Mutations in a minibinder against an Amycolatopsis DksA C4-type protein

The target is a DksA C4-type domain-containing protein from Amycolatopsis.

Target sequence: MGNVIHAEPTDLLAVIRLRRGVVGECRRVSHLVPLPAEGPIPMQLTALCGEIILPSDAEVLNRIGGMPCEACLARQARREYRALR

Starting binder sequence: KNLNFRILRTTIFELKGKPYFALIAYYKDTPSADLVIVDLKKDLDPDKKLDFIGRYPNLPIEKKGDKLIFYVEFDGKKLKFEIDKNGKVSVYEQ

This is the structural model for those sequences.
């Protein structure tokens, strides 16, 4: 048998929010951010909605907390719909 | 890298003829799941405001064989969520 590649996603979706003080509280929504499953954190994080987040400004959440970013949710849902069709 | 990431899974399900989007976060070794449900009015335009976002934190997870299972009461129904060993999510109305 050759090398069997387990097709685990190399991207994981992380829940990331900007740290307190970076933006107003009404703009501190929880973004969905694809991250590599392993390896260093990229110099810039790009949420599914397109928001660019610097890691120094980022707070990685251990659960889905706060107000979810609606654009991130819509982008992921649209991907799911396309996969069904 | 020393960050622990929650495993995120997504799925779409129907209830009473309406489509919903589910986002599920859990760790393999944690006995609970966080769930977000979004009402998808057939309009998946990312620039439009979503009408409903429901949040259900800390749902107890049961392990049955190779599957992880949790339940939520949503829209007057009890829903069963199953995550198989490959990470595929299935949703059943009880």
């Amino acid at each position: 048998m050759g090398n069997v590649i387990h097709a685990e996603p190399t991207d994981l979706l992380a829940v990331i929010r900007l740290r307190r003080g970076v933006v107003g509280e009404c703009r501190r929504v929880s973004h969905l951010v694809p991250l590599p499953a392993e390896g260093p954190i990229p110099m810039q994080l790009t949420a599914l909605c397109g928001e660019i987040i610097l890691p120094s400004d980022a707070e990685v959440l251990n659960r889905i907390g706060g107000m979810p970013c609606e654009a991130c949710l819509a982008r992921q849902a649209r991907r799911e719909y396309r996969a069904l069709r | 890298k020393n960050l622990n990431f929650r495993i995120l899974r997504t799925t779409i399900f129907e209830l009473k003829g309406k489509p919903y989007f589910a986002l599920i976060a859990y760790y393999k070794d944690t006995p609970s799941a966080d769930l977000v449900i979004v009402d998808l009015k057939k309009d998946l335009d990312p620039d439009k405001k979503l009408d409903f976002i429901g949040r259900y934190p800390n749902l107890p997870i049961e392990k049955k064989g190779d599957k992880l299972i949790f339940y939520v009461e949503f829209d007057g129904k009890k829903l069963k969520f199953e995550i198989d060993k490959n990470g595929k999510v299935s949703v059943y109305e009880q």

All structures and binding effects described here are computational predictions, and none has been measured.

1. What happens with N58I, at a binder loop asparagine that only grazes the target's Arg63? The mutation is predicted to be neutral, so the starting design remains the parent, the design on which the next variant is built and against which it is judged. The variant's pose is too uncertain to show what isoleucine touches.

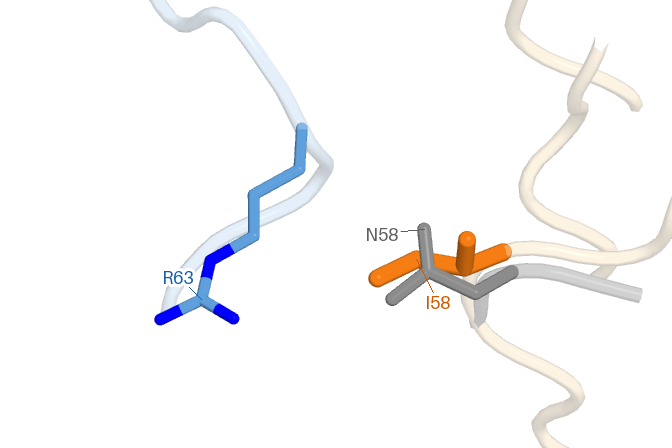
N58I beside target Arg63, with the old side chain in gray, the new one in orange and the target's residues in blue. Here and below, any dashes link polar atoms that lie close in one sampled model; the discussion ignores those that don't recur across predictions.

2. How does T10K fare, replacing a first-strand threonine that hydrogen-bonds to the target's helical Gln76 and Glu80? It ranks lower than the parent. No reliable pose emerges, but a long, flexible lysine may be unable to reproduce threonine's short-range hydrogen bonds.

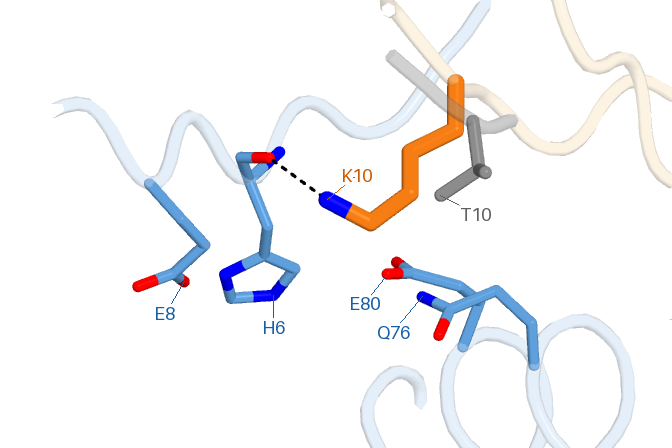
T10K with target His6, Glu8, Gln76 and Glu80.

3. What comes of pairing A25K with L50V? The binder's Ala25, on the second strand, rests against target Ile64, while its loop residue Leu50 contacts target Glu70 and Leu73. The pair is expected to hurt. Lysine may crowd a nonpolar contact and valine may lack leucine's reach, but the geometry is uncertain and the effects cannot be separated.

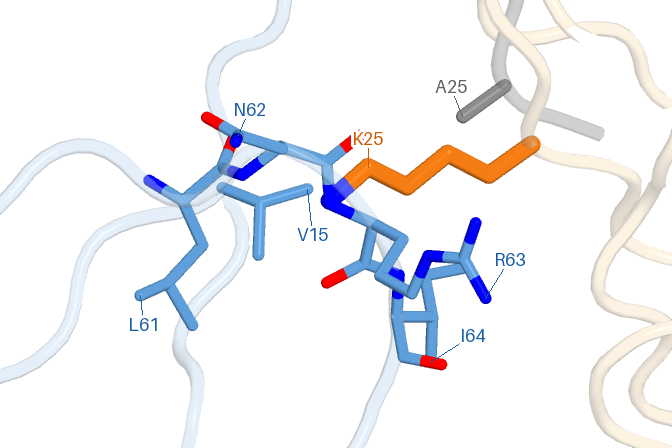
A25K with target Val15 and Leu61 through Ile64.

4. What does L40R do in the binder's helix, where leucine lies against target Tyr81? It is predicted to be deleterious. Without a dependable model of the complex, the cost of putting a charge at a nonpolar contact is only a plausible explanation.

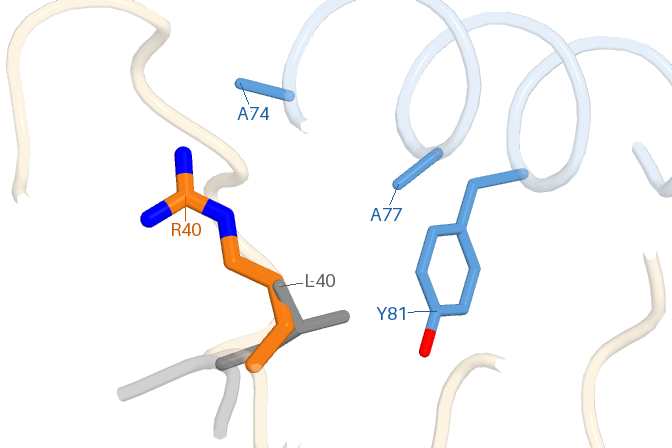
L40R with target Ala74, Ala77 and Tyr81.

5. How does L23F affect a second-strand position that touches the target's Leu32 and Ile64? The variant comes out behind in the prediction. Its placement is unresolved, though a rigid aromatic ring may fit this hydrophobic patch less well than leucine.

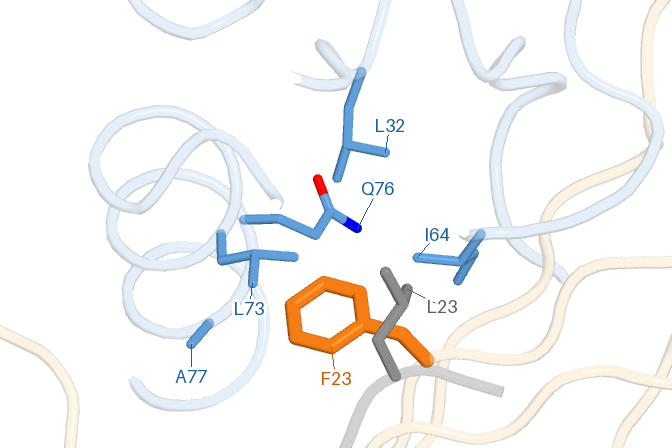
L23F among target Leu32, Ile64, Leu73, Gln76 and Ala77.

6. What about L50R, at the loop leucine that meets target Leu73 and Glu70 and hydrogen-bonds to the latter through its backbone? It is predicted to impair binding. There is no trustworthy pose to inspect, but any attraction to the glutamate may fail to repay the loss of leucine's packing.

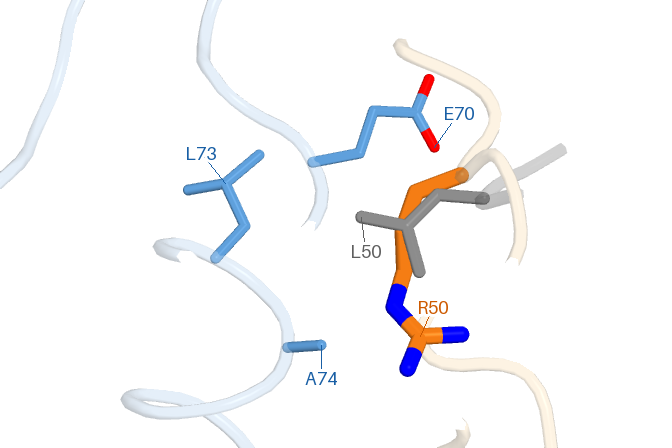
L50R with target Glu70, Leu73 and Ala74.

7. What follows from L40Y and L44D together in the binder's helix? Both leucines touch target Tyr81, and Leu44 also reaches target Ala77 and Arg78. The variant ranks lower. Its contacts cannot be assigned with confidence. Aspartate seems a poor substitute in a largely nonpolar contact, although the tyrosine could also be responsible.

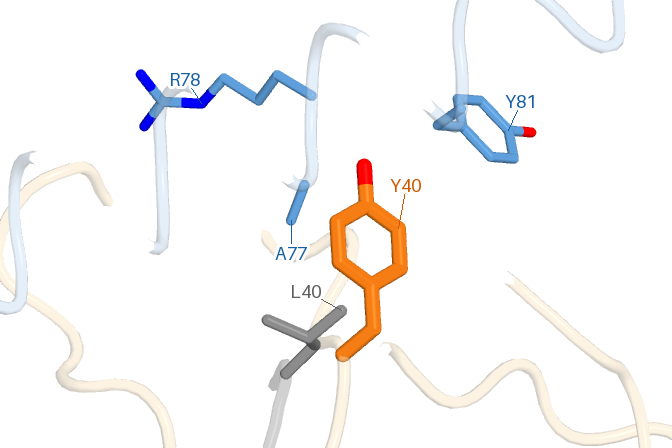
L40Y with target Ala77, Arg78 and Tyr81.

8. What is the effect of L8A, which shortens a first-strand side chain lying against the target's strand residues Leu13, Ala14 and Val15? The variant ranks far higher and becomes the parent. The pose shifts, and binder Ala8 and Arg6 form backbone-to-backbone hydrogen bonds with target Leu13 and Val15, respectively. Binder Leu23 gains contact with target Leu73, and binder Phe52 with target Pro68, while bonds to the backbone of target Asn62 and Ile64 are lost. Removing bulk probably lets the two backbones approach closely enough to pair.

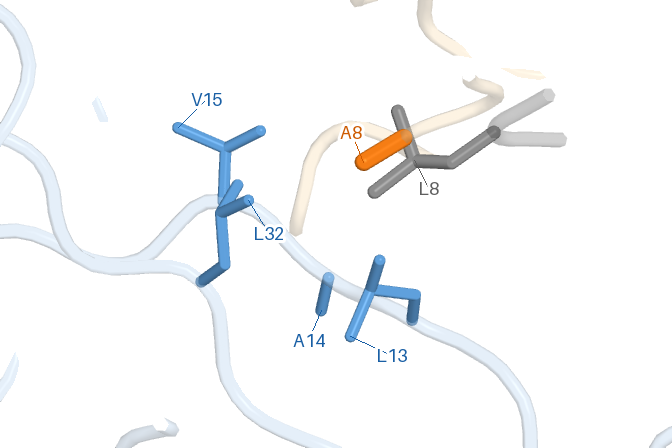
L8A with target Leu13, Ala14, Val15 and Leu32.

9. How does F5M compare, replacing a loop phenylalanine that sits against target Ala14 and Leu35? It is expected to hurt. Methionine keeps both contacts and adds target Ile16, and hydrogen bonds appear elsewhere, so the contacts do not explain the decline.

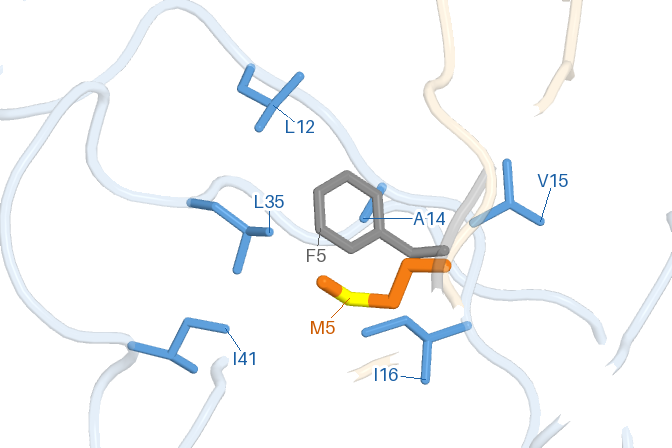
F5M with nearby target residues, including Ala14, Ile16 and Leu35.

10. What happens when T10K is combined with T11N on the first strand? Binder Thr10 hydrogen-bonds to target Gln76 and Glu80, and binder Thr11 only brushes that glutamate. The pair comes out far behind in the prediction. Lysine makes a salt bridge with target Glu80 in place of threonine's hydrogen bonds, and asparagine finds no lasting contact. Since T10K alone also ranks lower, a short polar side chain probably suits this spot better than a complementary charge, though T11N may add to the loss.

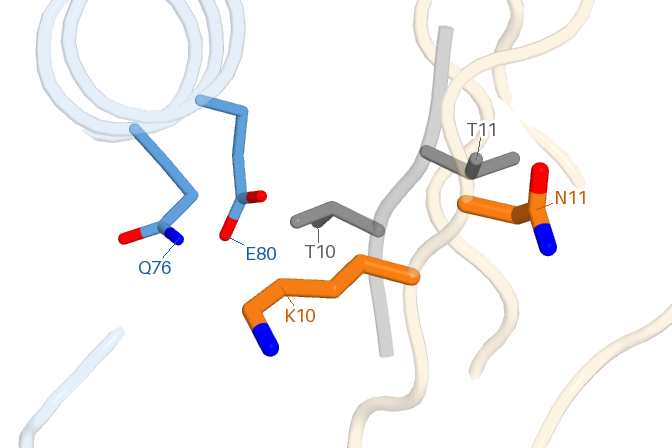
T10K and T11N with target Gln76 and Glu80.

11. What does Y27F change by removing the hydroxyl from a loop tyrosine at the fringe of target Leu61, Asn62 and Arg63? It is predicted to be neutral and is not carried forward. Phenylalanine settles against target Asn62, and the hydroxyl appears to matter little in this parent.

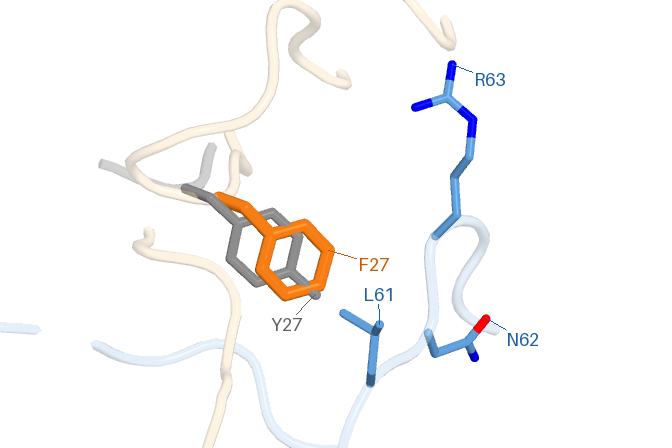
Y27F with target Leu61, Asn62 and Arg63.

12. How does D43L fare, at a binder helix aspartate with no consistent target contact? It is predicted to improve binding and joins L8A in the parent. Leucine lies against the target's helical Leu73, Ala74 and Ala77, a nonpolar surface that likely suits it better than a carboxylate. Elsewhere, the binder gains hydrogen bonds to the backbone of target Ile64 and Gly66, while its Leu50 and Phe52 give up some packing.

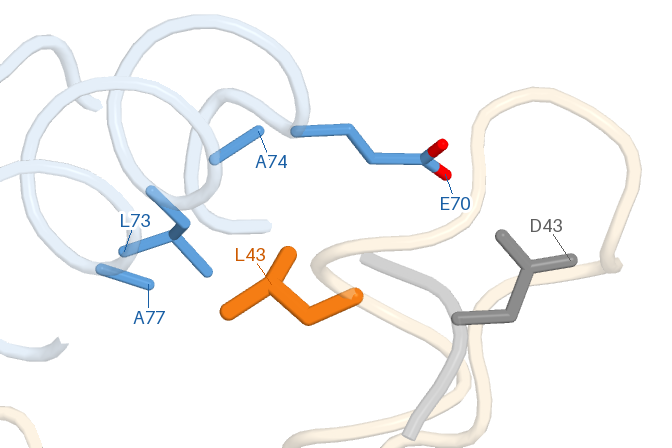
D43L with target Glu70, Leu73, Ala74 and Ala77, the old binder being laid onto the new pose.

13. What about A8I, at the strand alanine whose backbone pairs with target Leu13? It is predicted to be strongly deleterious. Isoleucine still touches that leucine, but the pose shifts and the backbone hydrogen bonds to target Leu13 and Val15 disappear. Like the original leucine, it probably holds the backbones apart.

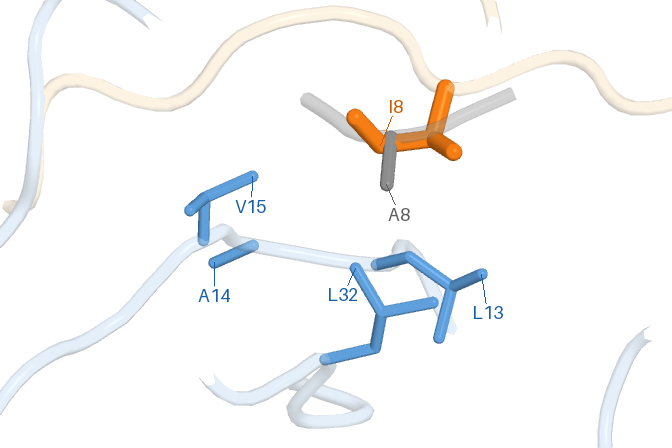
A8I with target Leu13, Ala14, Val15 and Leu32.

14. What results from S32D, which puts a charge on a loop position lacking any stable target contact? The variant ranks about level, and the parent stays. Aspartate only skims target Arg63, perhaps too loosely for the opposite charges to matter. Binder Arg55 gains contact with target Met67, while bonds to the backbone of target Ile64 and Gly66 are lost.

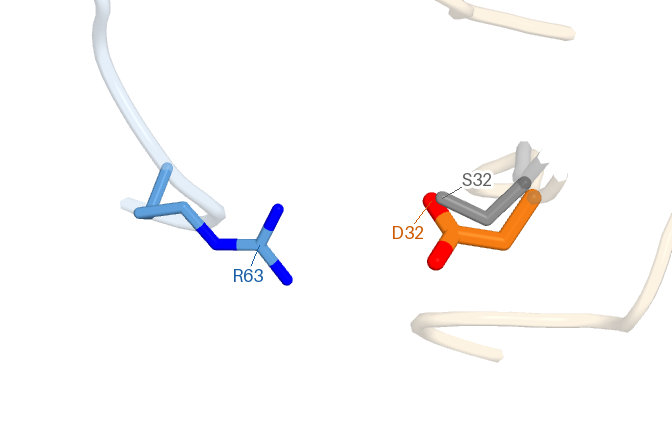
S32D beside target Arg63.

15. How do I7F and L43H act together? Binder Ile7, on the first strand, touches target Leu12, and the binder's helical Leu43 covers target Leu73, Ala74 and Ala77. The variant ranks far lower. Both new residues keep those partners, and histidine adds hydrogen bonds to the target helix's backbone, while binder Phe5 loses target Ala58. A polar ring may suit the nonpolar patch poorly, but neither mutation is tested alone.

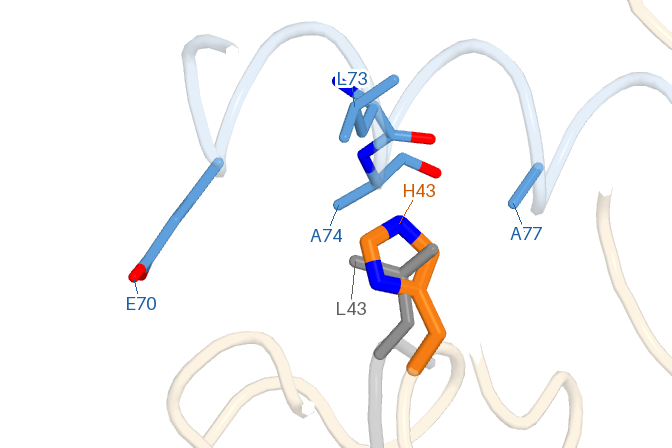
L43H with target Glu70, Leu73, Ala74 and Ala77.

16. What does R55H do on the fourth strand, where arginine hydrogen-bonds to the backbone of target Gly66? It is expected to make little difference and is not kept. Histidine loses the bond and scarcely reaches target Ile64, which suggests that the bond contributes little.

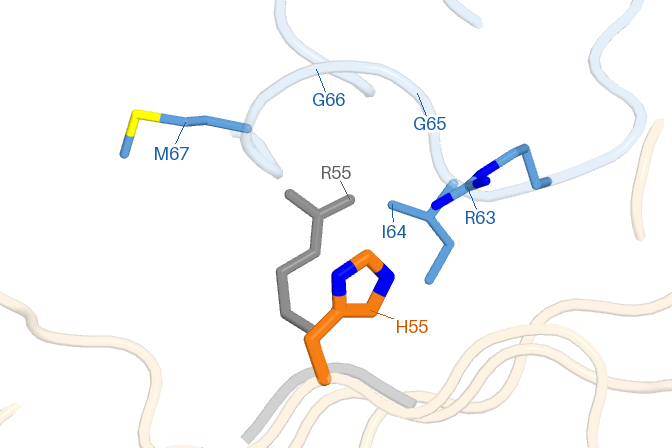
R55H with the target loop from Arg63 to Met67.

17. What comes of the loop mutations R6A and F52I? Binder Arg6 pairs its backbone with target Val15 and touches target Asn62 and Arg63, while binder Phe52 meets target Met67, Pro68 and Leu73. The combination is predicted to be beneficial, and both mutations enter the parent. Alanine keeps the backbone bond and the contact with target Arg63, and isoleucine keeps target Met67 and Pro68. Binder Ser32 gains a hydrogen bond to target Arg63, and the backbone of binder Leu50 gains one to target Glu70. Less repulsion between arginines or a better loop fit could be responsible, so neither mutation takes sole credit.

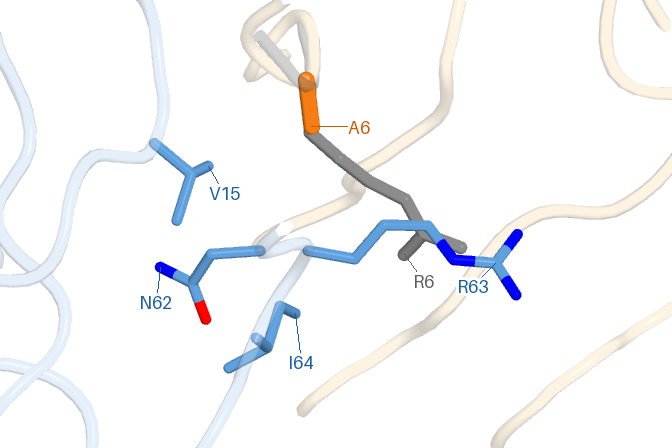
R6A with target Val15, Asn62, Arg63 and Ile64.

18. What happens when A8I accompanies Y27D? The binder's Ala8 pairs with target Leu13, and its Tyr27 now touches target Leu61 and Arg63 and hydrogen-bonds to the backbone of target Asn62. The variant comes out behind in the prediction. Isoleucine contacts target Leu13 through Val15, but backbone pairing with that strand is lost, and binder Ala6 pairs with target Leu61 instead. Aspartate makes no steady contact. The earlier A8I result points to bulk at position 8 as a likely cause, leaving the role of Y27D unclear.

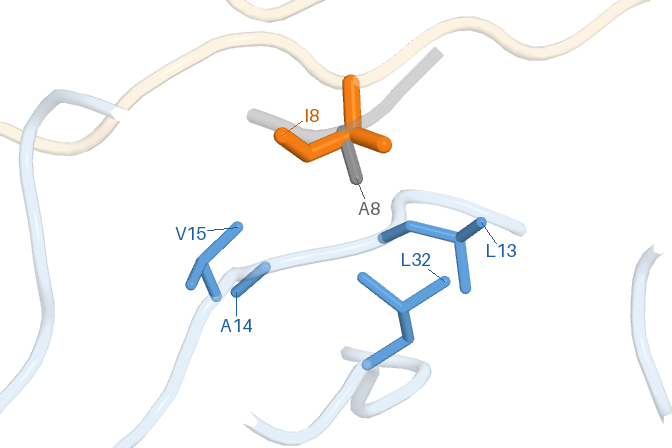
A8I beside target Leu13, Ala14, Val15 and Leu32.

19. How do A8N and T11R fare on the first strand, where the backbones of binder Ala8 and Thr11 hydrogen-bond to target Leu13 and Glu80, respectively? They are expected to hurt considerably. Asparagine bonds to the backbone of target Leu13 through its side chain, but the backbone pairing with target Leu13 and Val15 is gone, and arginine hardly meets target Glu80. A larger residue at position 8 again seems disruptive, though T11R may share the blame.

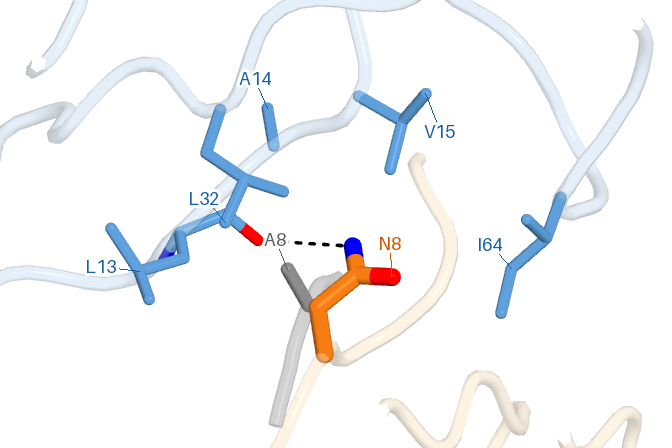
A8N with target Leu13, Ala14, Val15, Leu32 and Ile64.

The best design overall is variant 17, which carries R6A, L8A, D43L and F52I. It ranks far higher than the starting design, and its interface is predicted with confidence.

Final binder sequence: KNLNFAIARTTIFELKGKPYFALIAYYKDTPSADLVIVDLKKLLDPDKKLDIIGRYPNLPIEKKGDKLIFYVEFDGKKLKFEIDKNGKVSVYEQ

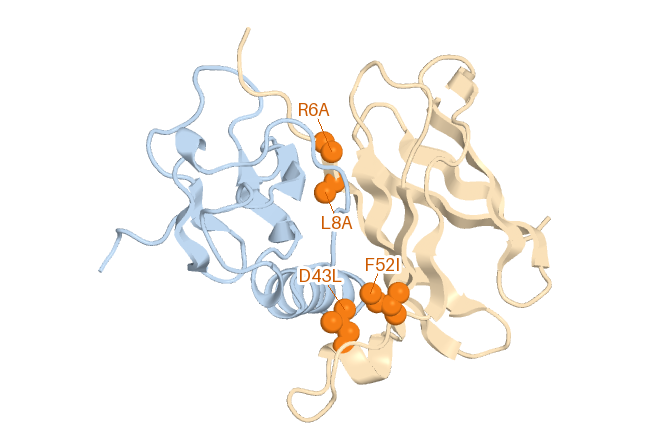
The whole final complex, with the target in pale blue, the binder in pale orange and the side chains that differ from the start as orange spheres.

What, then, does this target want from a binder? The predictions favor close backbone pairing between binder positions 6 and 8 and the target's Val15 and Leu13. Alanine at position 8 allows this, whereas the pairing is absent with leucine, isoleucine or asparagine. Alanine at position 6 and isoleucine at 52 are favored as a pair.

Along the target helix from Leu73 to Leu84, the predictions favor nonpolar binder side chains, most clearly Leu43, alongside Leu44, Phe21 and Ile12. The helix's polar Gln76 and Glu80 are met by the binder's short Thr10. Elsewhere, phenylalanine is preferred to methionine at binder position 5, and leucine to phenylalanine at 23, where it joins binder Ala25 and Val36 around target Ile64.

The predictions argue against bulk at binder position 8, lysine at 10 and, in the starting design, arginine at 40 or 50. Charged or polar residues at 25, 43 and 44 also look unfavorable, though much of that evidence comes from paired mutations. The single substitutions tried at 27, 32, 55 and 58 change little, and an added hydrogen bond or salt bridge does not by itself signal better predicted binding.